How does an antibody grip a surface where greasy side chains sit among charged ones? This site on profilin from Cyclophyllidea offers tryptophans, isoleucines and a valine, mixed with lysines, acidic residues and a polar stretch near the C-terminus. A binder has to cover the nonpolar parts without leaving the polar groups stranded away from water.

The target sequence: MSWNEIVESILKYNGASCACLAGIDGNIWASSPDFKPTQAEILKMIKVASGTEAESFTVNGKKVITVKCGDNELSATGNDYAVDVRVLKTMVIITGNSKPKDIPGVNRLLATAGNAMAEHLSHSGY

The starting antibody Fv: VH: QVQLQQSGPRLVRPSQTLSLTCAISGDSISTGGALWSWIRQSPSRGLEWLGRTYYLVKWKNDYAVSVKSRITVNPDTSRNQFTLQLNSVTPEDTALYYCARTPVSPEFPGFKYWGQGTLVTVSS VL: QSALTQPASVSGSPGQSITISCTGTSSDVGRDFAATWYQQHPDKAPKVLLYGNSIRPSGVSSRFSGSKSGNTASLTISGLQAEDQADYHCSSYKDPSELVFGGGTKLTVL

Structure prediction before any mutation:
Amino acid sequence: MSWNEIVESILKYNGASCACLAGIDGNIWASSPDFKPTQAEILKMIKVASGTEAESFTVNGKKVITVKCGDNELSATGNDYAVDVRVLKTMVIITGNSKPKDIPGVNRLLATAGNAMAEHLSHSGY
Amino acid sequence: QVQLQQSGPRLVRPSQTLSLTCAISGDSISTGGALWSWIRQSPSRGLEWLGRTYYLVKWKNDYAVSVKSRITVNPDTSRNQFTLQLNSVTPEDTALYYCARTPVSPEFPGFKYWGQGTLVTVSS
Amino acid sequence: QSALTQPASVSGSPGQSITISCTGTSSDVGRDFAATWYQQHPDKAPKVLLYGNSIRPSGVSSRFSGSKSGNTASLTISGLQAEDQADYHCSSYKDPSELVFGGGTKLTVL
């Protein structure tokens, strides 16, 4: 299964409209069209997921506000994106929605996708 | 490009601590996400993964259940190396010991780089 | 006892195809079983042949192929050659924090 196929799997979850899979070094392995957070943004998300305090940051150039972080998990939302971030040993899983105001409870839906993919990929050794 | 060079004693007495070092060239141990493992091999048990160290915001460890109470794997960033300490050894710990690296890349998940191996005998 | 079971030995003649199995329990390998296969010649460290059950790294001959069915992964070597005589190991994650190896298979080329 290719990394592009894994992105496609994420996009089948309710509420998931964009996704990015990257190494812990911040280099993108695969992503959905038009959703390519920078290396600096990815490294920042990894730090915030670990519990480093940050009220806001950018994802794909757009501001988001931290909703919850810690234990290698991060949930954030803004006008342009909602995201769920899962940090594994060698990679990071970013699941998002590009129209978050259209979907009530979108961060909970993204967390479902994030949990499932984190469990799958961590059991594959990532 | 990446090379792993092992060193350490080849004879250890029962009840003592087995200590080995793996020096890294062609990469930095401080590069996040790579996994730095110790693996051993014996005729009776084959290959056994023992444990690893890796950096994810801070240094972390995972250890095989069979050795968890006796093992420590430590990074040494100033010397670009990592170490194995296995306490309270018995003759059952006699094996060929390897260090190994799993890279951070979509190329997954094998031990791509291995040290040369160190045969450690645990005997009176 | 290894959590992954391999035959202790297999043999074949040059030009034949052989298959080496690697079987775990569902609790030991999970629902997303992903085997990594290694080749090891005498006095050398193991070398990755396949990962993700069937993916060859660059530089590995297309004579090596892999598949999975249920809790059994298989390595197939087609067009067997003398240099294929080696030990073959499978590995998988038992859980995200613990990797396990099979017992190994000695391949003899007759």

Numbering runs sequentially along each chain, and residues without a heavy-chain or light-chain label belong to profilin. All structures and binding effects here are computed predictions, with no experiment behind them. Each step is a variant of the best design so far and is ranked against it.

Step 1 is heavy-chain Y54->G + L56->F + S105->A. The tyrosine rests against profilin's K89, the leucine against I24 and V87, and the serine only grazes W29. Compared with the starting design, this set is predicted to reduce affinity sharply. No reliable bound structure emerges, so there are no new contacts to read. Removing one ring while forcing another into the leucine's place may spoil the fit of CDR-H2. The starting design stays.

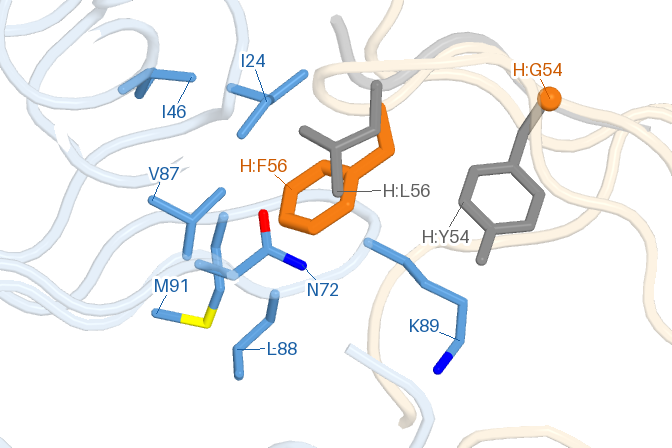
Heavy-chain L56->F + Y54->G laid onto the earlier pose near I24, V87 and K89, with old side chains gray, new ones orange and profilin residues blue. These views use one predicted model apiece and draw its polar contacts as dashes; the text counts only contacts that most of the models share.

Step 2 combines heavy-chain V104->D + P106->A with light-chain D32->E. The valine touches I24, the proline lies against W3 and W29, and the aspartate hydrogen-bonds to H120. Carrying these mutations, the modelled complex appears far less stable, and they are dropped. Again the antibody cannot be placed with confidence. A carboxylate beside an isoleucine and less cover for two tryptophans are both plausible costs.

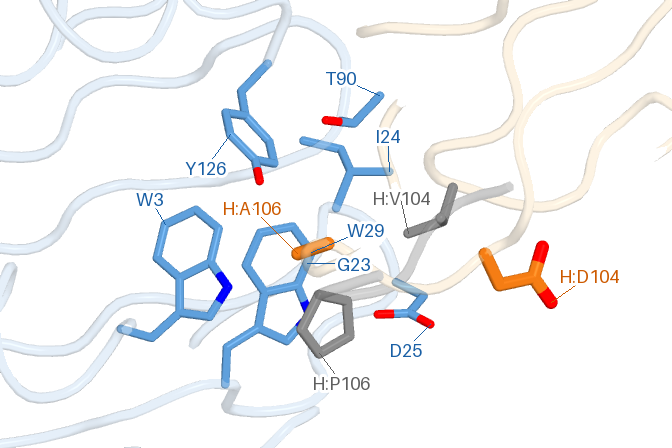
Heavy-chain P106->A + V104->D laid onto the earlier pose, with profilin's W3, I24, D25 and W29.

Step 3 pairs heavy-chain V57->L with light-chain S97->D. The valine sits against S50, while the serine has no lasting contact. Owing to this pair, the complex is predicted to strengthen, and both mutations are carried forward. The longer leucine reaches K47, and the aspartate forms a salt bridge with K89. That lysine lies near the positive heavy-chain R52, so a negative partner makes chemical sense, although either mutation could account for the gain.

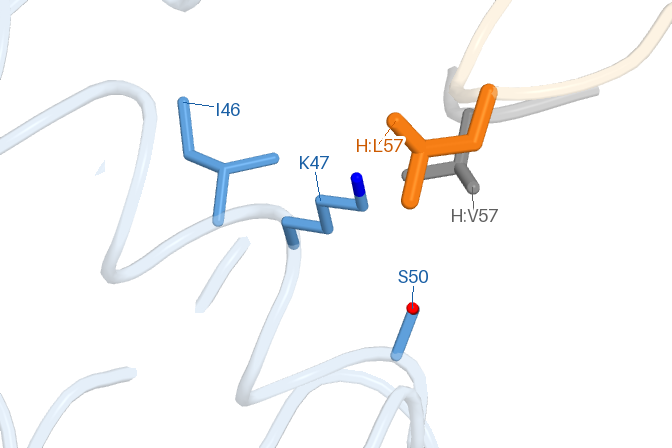
Heavy-chain V57->L beside profilin's I46, K47 and S50.

Step 4 tries heavy-chain R52->K with light-chain D32->L + P96->T. The arginine lies against K89 and the aspartate against H120. The proline touches S122 and H123, and its backbone hydrogen-bonds to K89. If the binder takes on these mutations, its engagement is expected to be impaired, so they are set aside. The new lysine still puts positive charge beside K89, the leucine finds no stable contact, and the threonine keeps the backbone bond and S122 but loses H123. The variant seems to give up packing without relieving any repulsion.

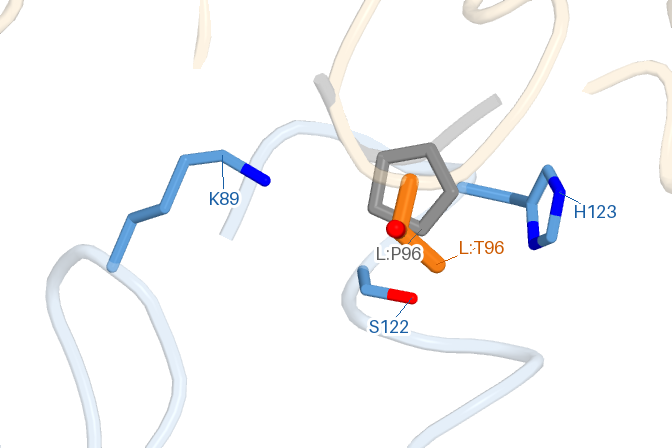
Light-chain P96->T with profilin's K89, S122 and H123.

Step 5 is light-chain D32->I + Y93->R, replacing residues that touch H120 and G125, respectively. Here the pair keeps predicted binding about steady and is not adopted. The isoleucine meets E119 and H123, with a backbone hydrogen bond to the latter, and the arginine hydrogen-bonds to S122. Elsewhere, heavy-chain Y54 gains a hydrogen bond to K89, while light-chain P96 loses its hold on K89 and S122. The gains and losses may simply cancel.

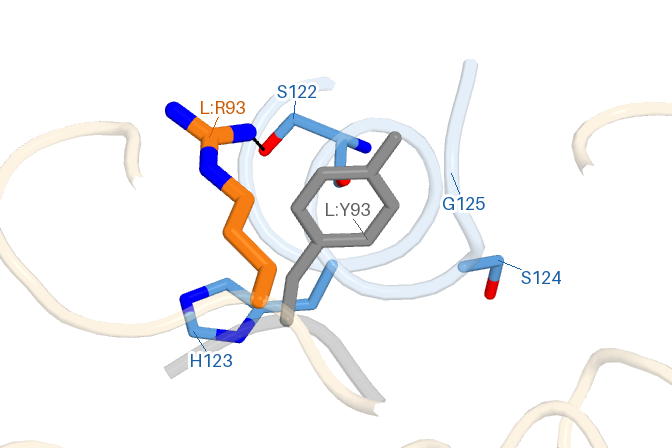
Light-chain Y93->R along profilin's S122, H123, S124 and G125.

Step 6 makes a single mutation in CDR-H3, heavy-chain P106->T. In the best design so far, this proline covers W3 and W29 and has backbone hydrogen bonds to W3 and Y126. Compared with that design, the mutation is predicted to enhance affinity, and it is kept. Threonine retains both tryptophan contacts and the bond to W3. The bond to Y126 goes, as does the one from light-chain P96 to K89, so the contacts do not explain the gain.

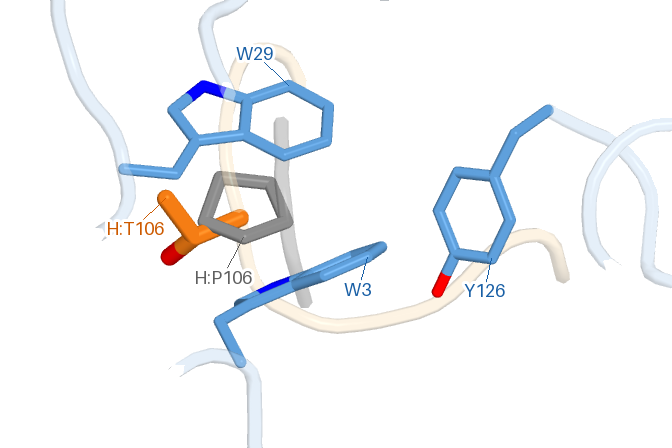
Heavy-chain P106->T beside profilin's W3, W29 and Y126.

Step 7 brings heavy-chain S105->G + T106->P together with light-chain P57->A. The serine brushes W29, the threonine holds both tryptophans, and the light-chain proline has no regular partner on profilin. Carrying all three, the computed complex appears more stable and becomes the best design so far. Contacts at the mutated positions stay the same, but heavy-chain E107 gains a backbone hydrogen bond to Y126, and light-chain P96 recovers its bond to K89. Glycine may let the loop settle differently around the restored proline, though the alanine could also contribute indirectly.

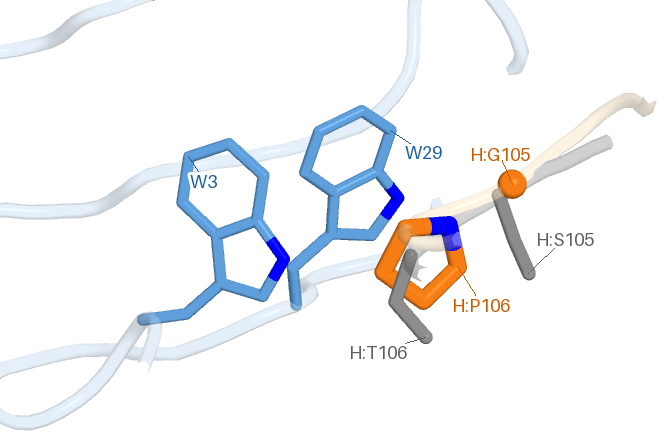
Heavy-chain T106->P + S105->G next to profilin's W3 and W29.

Step 8 is heavy-chain Y54->W + F108->V. The tyrosine leans on K89, and the phenylalanine only skims Y126. With this pair, the complex is predicted to weaken, and neither is kept. Tryptophan still meets K89, and valine gains packing and a backbone hydrogen bond at Y126. However, heavy-chain L56 loses V87, heavy-chain L57 loses I46, and heavy-chain E107 loses its bond to Y126. The larger ring may be nudging the neighboring leucines out of place.

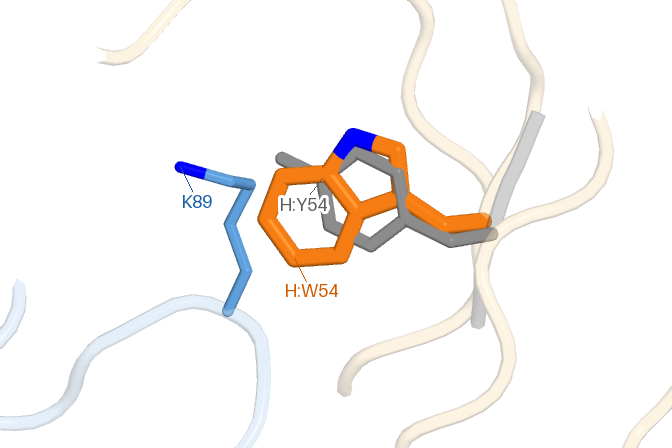
Heavy-chain Y54->W alongside profilin's K89.

Step 9 joins heavy-chain Y54->H + K60->R to light-chain P96->G. The tyrosine contacts K89, the lysine just reaches N72, and the proline engages K89, S122 and H123. If the binder takes on this set, its modelled engagement will likely be impaired, so the design stays as it is. Histidine and arginine keep their predecessors' contacts, but glycine holds none of the proline's. That loss is the most visible candidate for the decline.

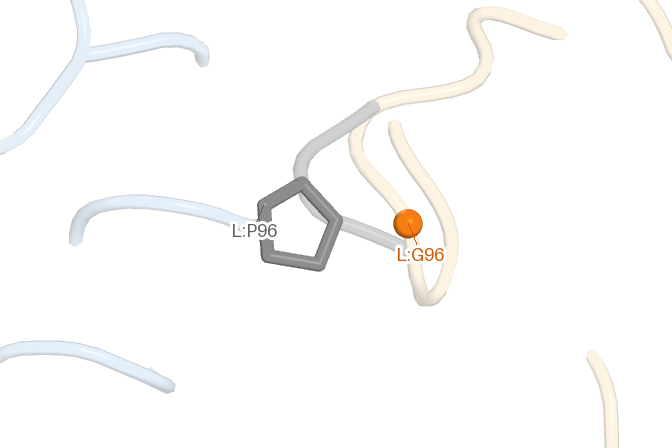
Light-chain P96->G, with the old binder laid onto the new pose and no profilin residue near enough to draw.

Step 10 tests heavy-chain G105->S with light-chain D32->Y + N53->D. The glycine grazes W29, the aspartate now sits near the like-charged E119, and the asparagine makes no consistent contact. Here the mutations lower predicted binding and are discarded. Tyrosine spreads across E119, H120 and H123, serine brushes W29 and Y126, and the new aspartate stays unengaged. Heavy-chain E107 again loses its bond to Y126. This fits the idea that glycine helps shape CDR-H3, without proving it.

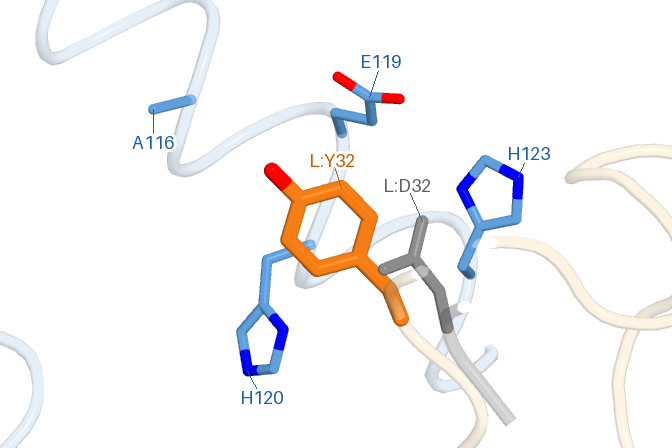
Light-chain D32->Y facing profilin's A116, E119, H120 and H123.

Step 11 is heavy-chain G32->L + A34->G with light-chain A34->V. The glycine lightly touches I24, the heavy-chain alanine has no lasting contact, and the light-chain alanine skims S124. Compared with the best design so far, the set is predicted to roughly preserve affinity, and it is not carried forward. Leucine now lies against I24 and D25, and valine against S124. The extra packing brings no clear benefit, perhaps because it partly covers polar groups.

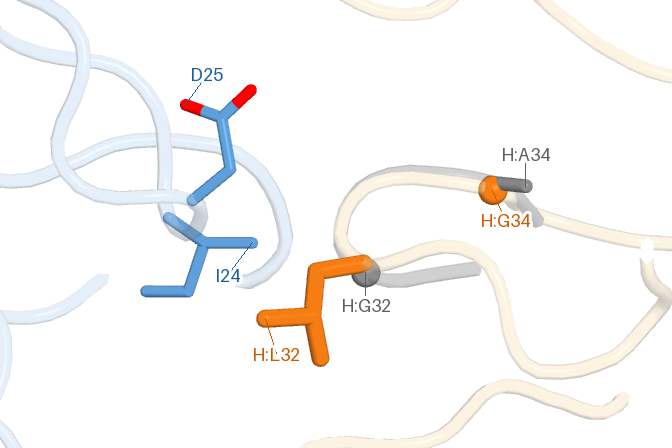
Heavy-chain G32->L + A34->G near profilin's I24 and D25.

Step 12 combines heavy-chain G33->I + E107->Y with light-chain P96->L. The glycine sits at the edge of I24, K89 and T90, the glutamate has its backbone bond to Y126, and the proline spans K89, S122 and H123. Carrying these, the modelled complex appears much less stable, and the variant is dropped. It yields no trustworthy binding geometry. All three side chains grow, so crowding is a reasonable guess.

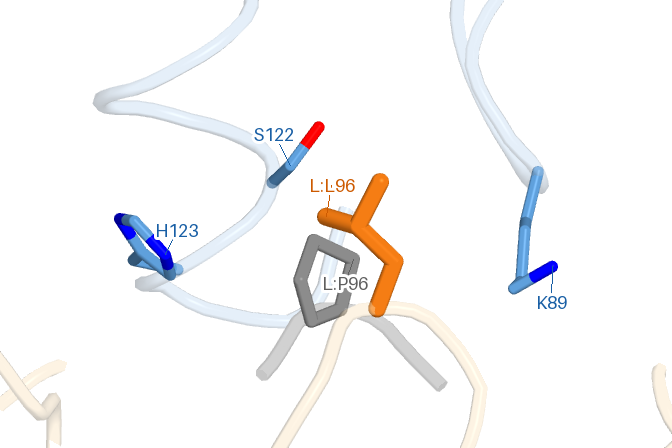
Light-chain P96->L with profilin's K89, S122 and H123.

Step 13 is heavy-chain L35->D + L56->I. The first leucine rests on T90 and the second on I24 and V87. Owing to these mutations, the complex is predicted to weaken greatly, and both leucines stay. The bound arrangement is too uncertain to interpret. Burying a charge where a leucine sat is probably costly, and isoleucine's branch near the backbone may also fit poorly.

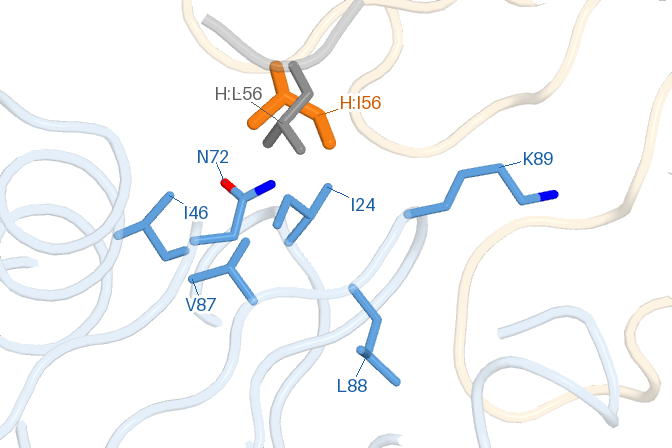
Heavy-chain L56->I among profilin's I24, I46, V87 and K89.

Step 14 changes only light-chain D95->T, where the aspartate makes glancing contact with H123. If the binder takes on this mutation, its engagement is expected to be preserved, and the best design so far is unchanged. Threonine touches H123 just as lightly, suggesting that little depends on this side chain.

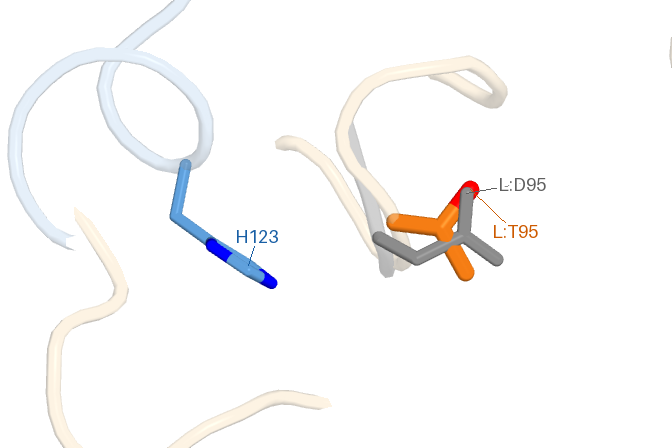
Light-chain D95->T beside profilin's H123.

The best design overall comes from step 7 and is predicted to bind far better than the start, with a confidently modelled interface. It carries heavy-chain V57->L + S105->G and light-chain P57->A + S97->D.

Its sequence: VH: QVQLQQSGPRLVRPSQTLSLTCAISGDSISTGGALWSWIRQSPSRGLEWLGRTYYLLKWKNDYAVSVKSRITVNPDTSRNQFTLQLNSVTPEDTALYYCARTPVGPEFPGFKYWGQGTLVTVSS VL: QSALTQPASVSGSPGQSITISCTGTSSDVGRDFAATWYQQHPDKAPKVLLYGNSIRASGVSSRFSGSKSGNTASLTISGLQAEDQADYHCSSYKDPDELVFGGGTKLTVL

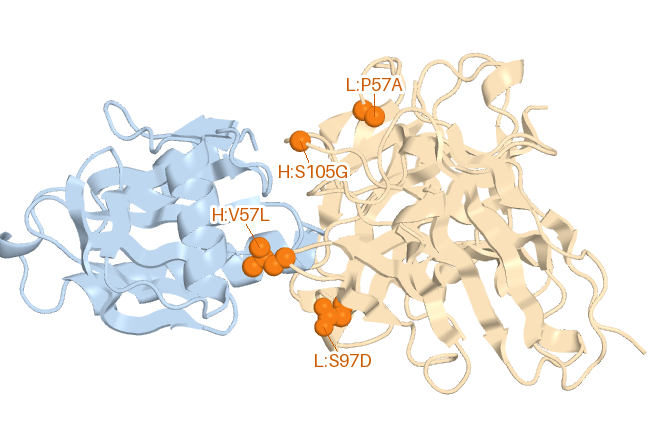
The whole final complex, with profilin pale blue, the antibody pale orange and side chains that differ from the start as orange spheres.

The predictions favor a binder that surrounds profilin's K89, with tyrosine at heavy-chain 54, aspartate at light-chain 97 for a salt bridge, and proline at light-chain 96, which also covers S122 and H123. Leucines suit the nearby surface: heavy-chain 35 on T90, heavy-chain 56 on I24 and V87, and heavy-chain 57 on I46 and K47. W3 and W29 accept a compact residue at heavy-chain 106, where threonine does better than proline after a serine, and the best design has proline after a glycine. Heavy-chain E107, heavy-chain P109 and light-chain Y93 hold profilin's C-terminal end.

Most of these preferences come from mutations made in groups, so they remain inferences. With that caution, the predictions argue against aspartate at the nonpolar heavy-chain positions 35 and 104, against reshaping heavy-chain Y54 or L56, and against replacing light-chain P96. They favor keeping those central contacts intact over adding more packing around them.